User: The site on this target, the bacterial anaerobic ribonucleoside-triphosphate reductase activating protein, combines an exposed strand edge, hydrophobic side chains and charged neighbors. How can a minibinder satisfy that mixed chemistry?

Target sequence: MYYHSLQIVLQEVPGEVSICFSISGCKIRCQGCHSPFLWKEKSGTALTPSLYNDVLNKYKGFATCVLFMGGEWHKNSLINYLELAQKKGYKTCLYTGEDRIDNKILKSLDWVKTGKWIAHLGGLESKTTNQKFIEVKSNKILNHLFLKPIES

Starting binder: MKFLELDEPIAIRATIDGERRELTQDEEQKHVFYDADGRERYVLFRRDQRAVVVRYEEYERMQ

Model: The start pairs its first strand with that edge at target Ile8 and Leu10, and lays nonpolar side chains over target Leu10 and Phe62. All structures and binding effects here come from a prediction model, not from laboratory measurement.

User: Taking the start as the incumbent, the best design so far, what does R13I+R20N do?

Model: Binder Arg13 pairs with the target strand and hydrogen-bonds to its Gln7, while binder Arg20 bonds to target Leu10 and Gln11 and forms a salt bridge with Glu12. Predicted affinity falls sharply. The mutant has no reliable placement; lost polar contacts are a likely cause, though neither replacement is isolated.

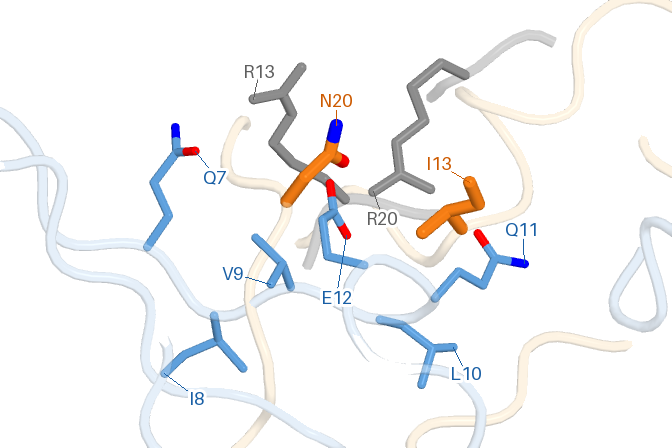
R13I+R20N is overlaid on the incumbent's pose near target Gln7 to Glu12, with old side chains gray, new ones orange and target residues blue. Each close-up shows one of several predicted models, with close polar atoms joined by dashes; a bond that most other predictions lack is treated as absent in the text.

User: What about D17S?

Model: Binder Asp17 sits in a loop with no lasting target contact. The mutant ranks far worse, and its position on the target is uncertain. The contacts do not explain why.

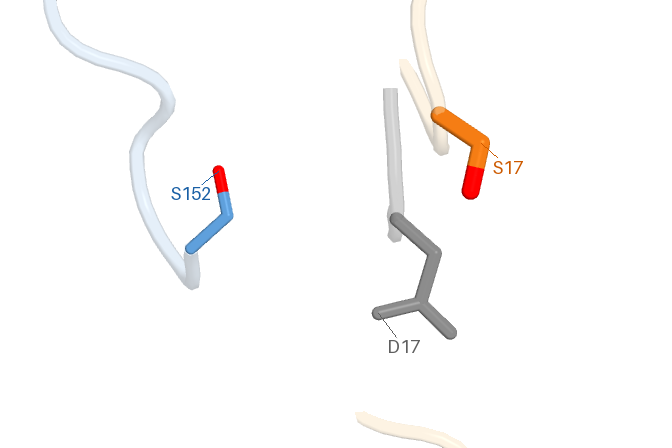
D17S is shown with target Ser152.

User: And R55S?

Model: Arg55, on the binder's fifth strand, has no consistent partner on the target. Predicted affinity is much lower. No clear binding mode emerges, and any role for the arginine may be indirect.

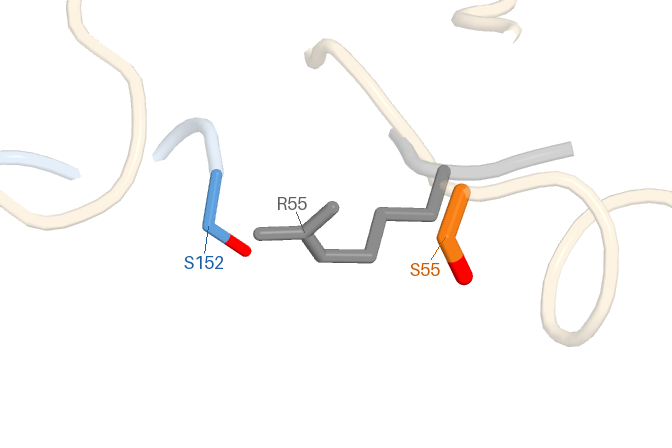
R55S is overlaid on the incumbent's pose near target Ser152.

User: How does L4I+R20K fare?

Model: Binder loop residue Leu4 makes a backbone hydrogen bond to target Lys58, and binder Arg20 engages target Leu10, Gln11 and Glu12. The pair is computed to be strongly unfavorable, with no dependable pose. Lysine keeps the charge but may miss arginine's hydrogen bonds; the loop replacement could also be responsible.

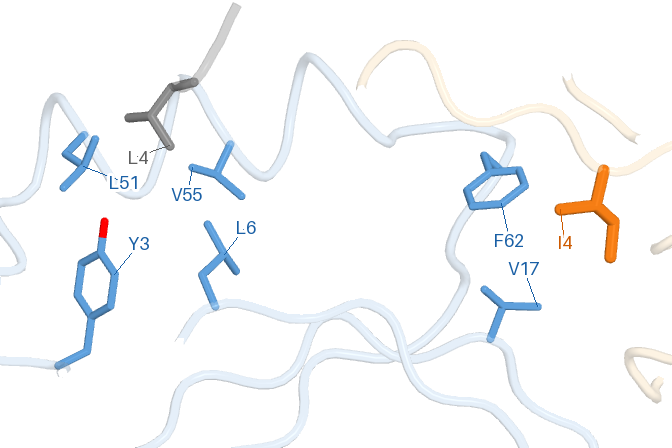
L4I is overlaid on the incumbent's pose, with target residues including Val17, Val55 and Phe62.

User: What happens with L4V+R13W?

Model: These replace binder Leu4, beside target Lys58, and binder Arg13, which rests against target Gln7. Predicted affinity falls steeply, and the complex is poorly defined. Tryptophan, like isoleucine, may be a poor partner for the glutamine's amide, but valine's effect cannot be separated.

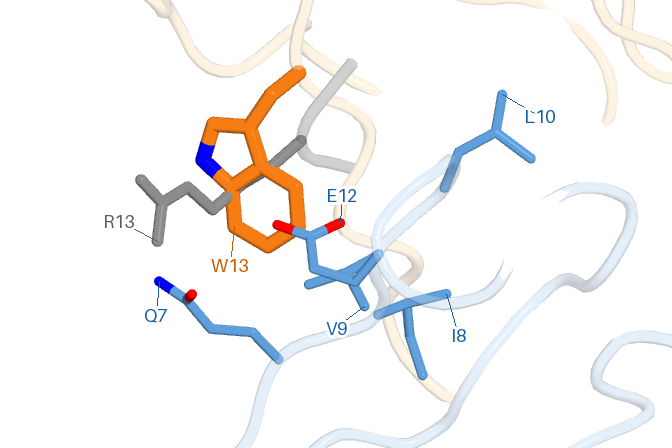
R13W is overlaid on the incumbent's pose near target Gln7, Ile8 and Leu10.

User: And K30Y+V53R?

Model: Binder Lys30 lies in a loop without a regular target contact, while Val53, on the fifth strand, touches target Leu10. This mutant ranks much worse and cannot be placed confidently. A long, charged side chain plausibly suits that nonpolar spot poorly, although the tyrosine may contribute.

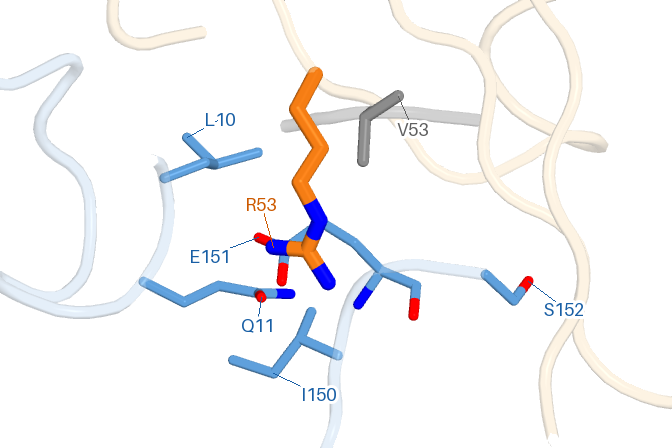
V53R is overlaid on the incumbent's pose near target Leu10 and Gln11.

User: What does L44Y+R50S give?

Model: Leu44, on the binder's fourth strand, nestles among target Leu10, Val17 and Phe62; binder Arg50 leans on target Gly15. Predicted affinity is far lower. With no settled pose, crowding by the larger, more polar tyrosine is only one possible explanation.

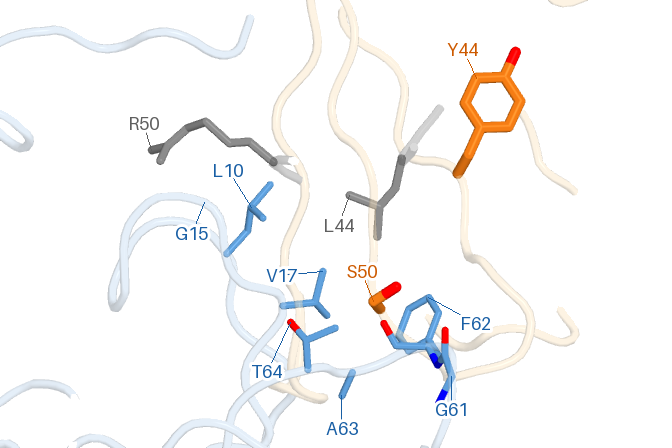
L44Y+R50S is overlaid on the incumbent's pose near target Leu10, Gly15, Val17 and Phe62.

User: How about R50E+V53D?

Model: Both residues belong to the binder's fifth strand, meeting target Gly15 and Leu10 respectively. The combination is computed to be highly unfavorable, leaving the docking unresolved. Either charge at position 53 now accompanies a large loss, suggesting a nonpolar preference, though neither appears alone.

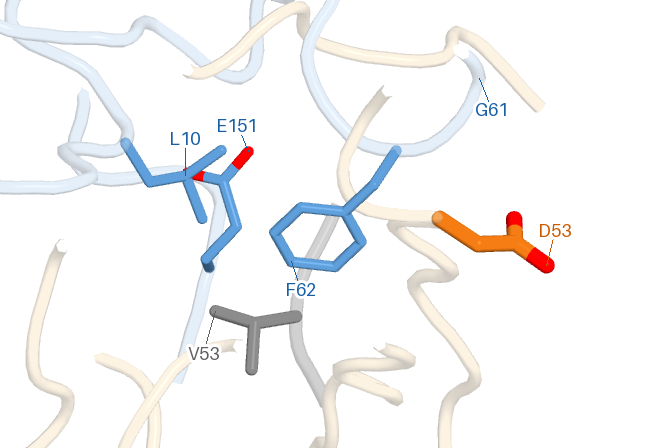
V53D is overlaid on the incumbent's pose near target Leu10 and Phe62.

User: And I16Y?

Model: Ile16, on the binder's first strand, makes no persistent target contact. The mutant ranks far worse and lacks a trustworthy pose. Interface contacts offer no reason; tyrosine might disturb the binder's own fold.

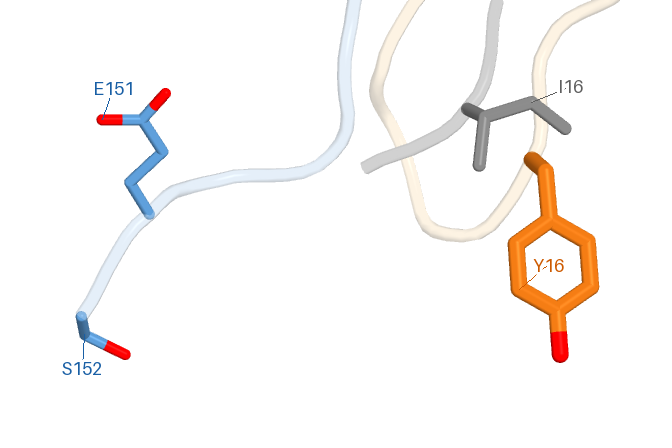
I16Y is shown with target Glu151 and Ser152.

User: What does L4N+I10V do?

Model: Binder Leu4 has its backbone bond to target Lys58, and Ile10, on the first strand, only grazes target Ile8 and Tyr59. Predicted affinity rises, and this mutant becomes the incumbent.

Binder Asn4 hydrogen-bonds to the backbone of target Lys60, and lies against target Gly61 with a main-chain hydrogen bond. Binder Val10 settles against target Ile8, Tyr59 and Phe62. Binder Phe3 also reaches target Val17, and binder Leu6 reaches target Phe62. A small amide probably suits the exposed loop backbone while valine allows a closer fit, but the credit cannot be divided.

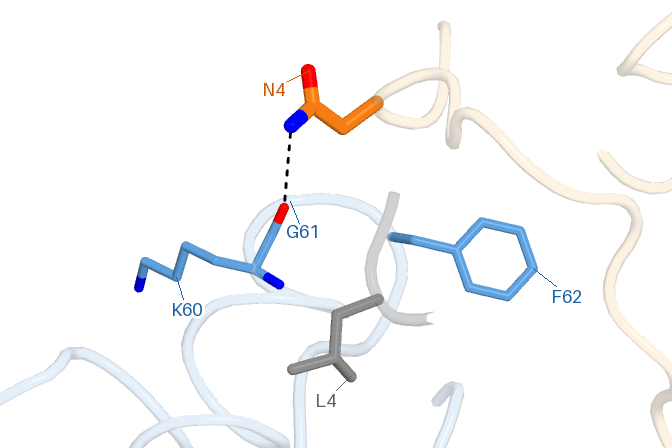
L4N is shown near target Lys60, Gly61 and Phe62, with the old binder overlaid on the new pose.

User: On that background, what about A11G+F33A?

Model: Binder Ala11, on the first strand, brushes target Ile8, and Phe33, on the third, meets target Phe62. Predicted affinity falls a long way, with no convincing placement. Glycine may loosen the strand, and removing the ring may leave a cavity.

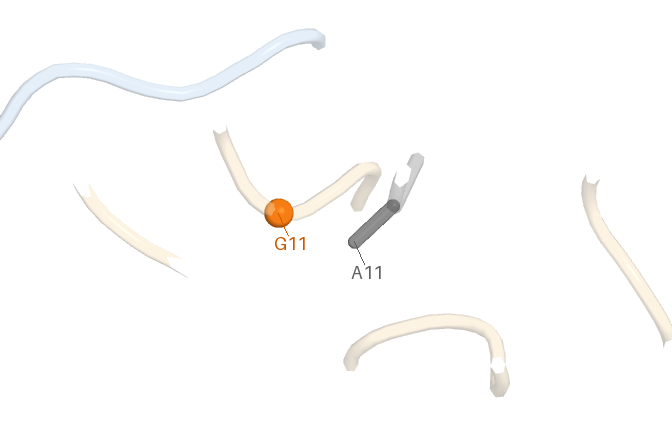
A11G is shown with no target residue near enough to draw.

User: And E58Q?

Model: Glu58, in the binder's helix, lightly touches target Glu151 and Ser152. The mutant ranks far worse. Gln58 finds no stable partner, binder Asn4 and Arg20 lose their bonds to the backbones of target Lys60 and Leu10, and binder Val10 leaves target Ile8. Removing the charge may shift the binder's seating.

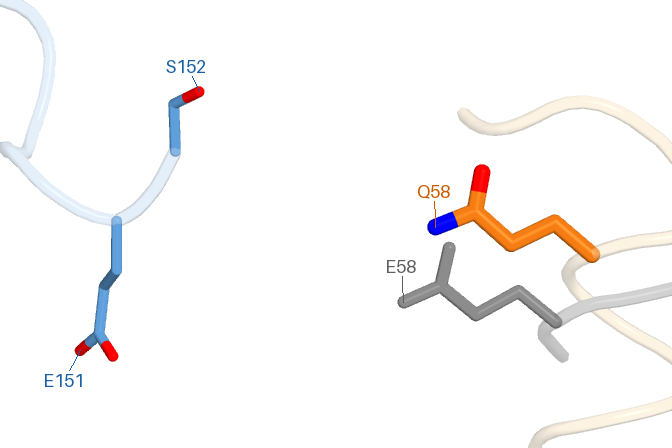
E58Q is shown with target Glu151 and Ser152.

User: What comes of R20V?

Model: Arg20 reaches from the binder's second strand to the backbone of target Leu10 and to Gln11 and Glu12. Predicted affinity is much lower. Valine keeps none of these contacts, presumably because it lacks the reach, charge and side-chain hydrogen-bond donors. Here the effect of position 20 is isolated.

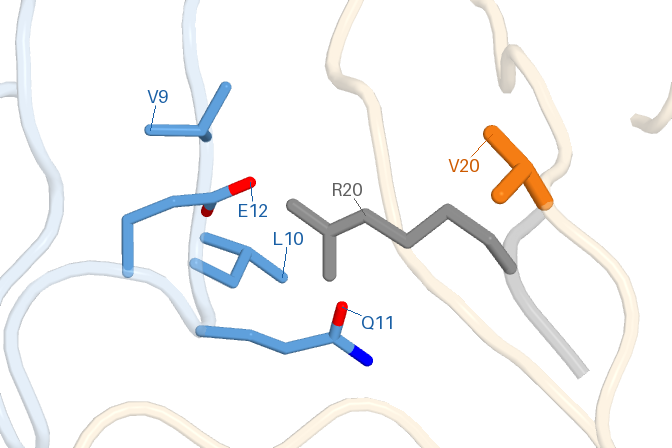
R20V is shown with target Val9 to Glu12.

User: How does E58N compare with the incumbent?

Model: This again replaces binder Glu58, at the fringe of target Glu151 and Ser152. It ranks worse, by less than E58Q. Asn58 bonds to the backbone of target Ser152, but binder Phe3 loses target Val17 and binder Asn4 loses target Gly61. Both neutral amides disturb contacts elsewhere, so the charge may matter indirectly.

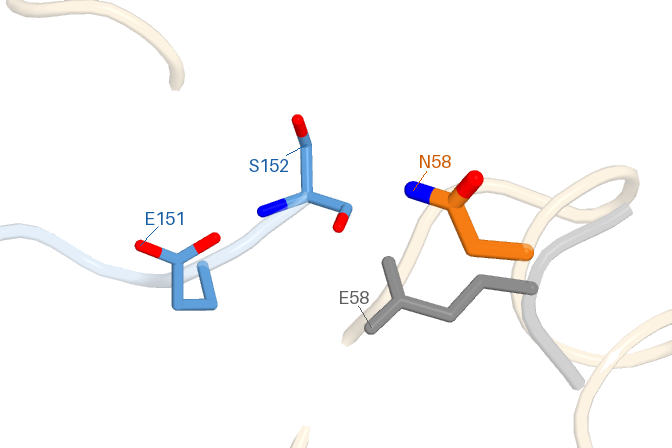
E58N is shown with target Glu151 and Ser152.

User: And E5F?

Model: Glu5, in the binder's opening loop, has no sustained target contact. The replacement is computed to be favorable and joins L4N+I10V in the incumbent. Phe5 rests against target Phe62 and binder Leu6 gains contact with target Lys58, although binder Val10 loses target Ile8 and Tyr59. Covering one aromatic ring with another probably outweighs those losses.

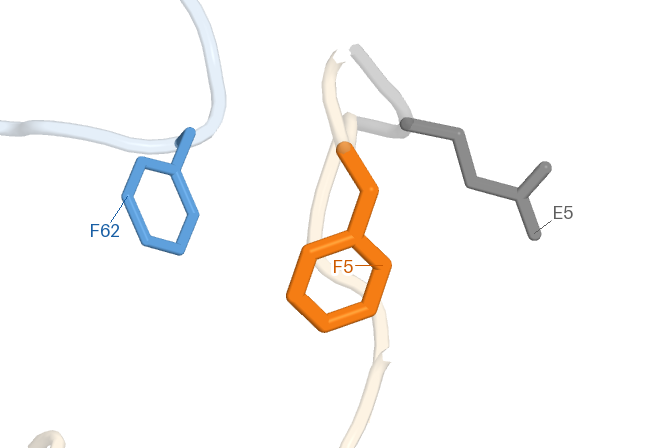
E5F is shown with target Phe62.

User: What about I12L?

Model: Ile12, on the binder's first strand, fits against target Ile8, Leu10 and Phe62. Predicted affinity falls sharply. Leu12 retains only Ile8, which binder Val10 also regains. The two side chains are the same size, so shape is the likely issue: isoleucine branches nearer the backbone and favors strands.

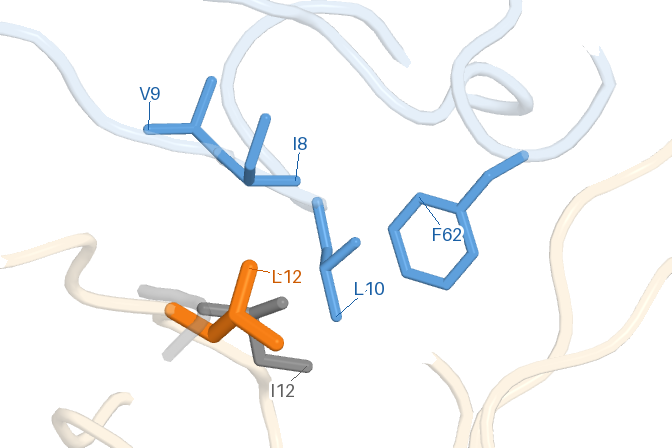
I12L is shown with target Ile8, Val9, Leu10 and Phe62.

User: And A11R+A51F?

Model: Binder Ala11 skims target Ile8, and Ala51, on the fifth strand, shares a main-chain hydrogen bond with target Gly15. The mutant ranks far worse. Arg11 remains marginal, while Phe51 keeps the bond and adds target Val17 and Thr64. Binder Phe5 gains target Leu6, Leu51 and Val55, but binder Phe3 loses target Phe62 and binder Asn4 loses its bonds to target Lys60 and Gly61. Added bulk may displace the opening loop.

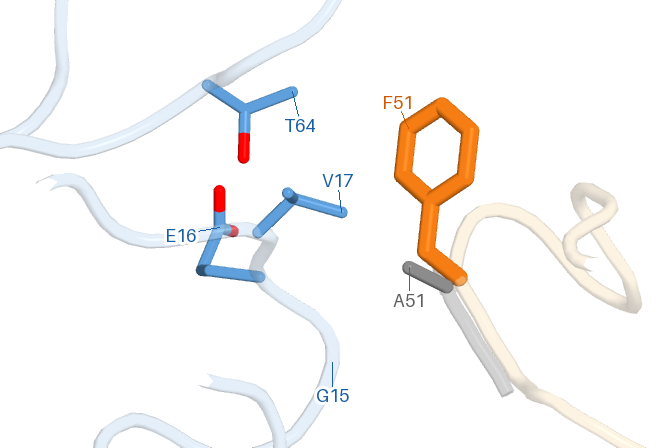
A51F is shown with target Gly15, Glu16, Val17 and Thr64.

User: Which design ranks best overall?

Model: L4N+E5F+I10V does, with a confidently modelled interface and far higher predicted affinity than the start.

Its sequence: MKFNFLDEPVAIRATIDGERRELTQDEEQKHVFYDADGRERYVLFRRDQRAVVVRYEEYERMQ

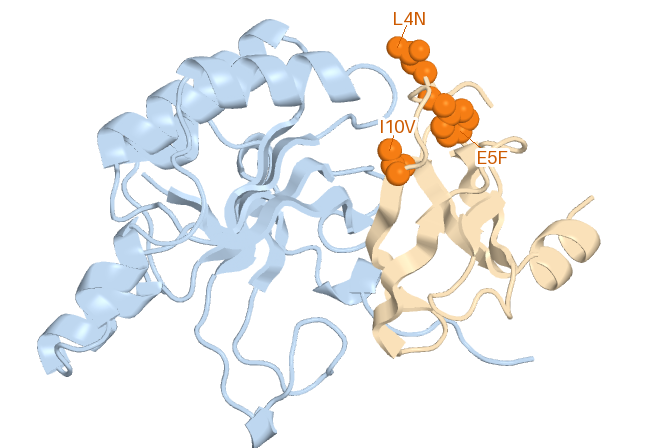
The whole final complex shows the target in pale blue and the binder in pale orange, with side chains that differ from the start as orange spheres.

User: What does this target want from a binder?

Model: The predictions favor a strand paired with target Ile8 and Leu10 through the backbone of binder Arg13. Beside it, they favor isoleucine at binder position 12 to span the hydrophobic patch, and arginine at 20 to reach target Glu12 and the Leu10 backbone. In the opening loop they favor an aromatic ring at 5 against target Phe62, and asparagine at 4 against the backbone of target Lys60 and Gly61, together with valine at 10 on the strand.

Paired replacements suggest, less firmly, keeping binder Phe33, Leu44 and Val53 nonpolar and Ala51 small. The predictions disfavor charge at 53, leucine at 12 and neutral amides at 58. They also caution against treating binder Ile16, Asp17 and Arg55 as free to change merely because they lack lasting target contacts.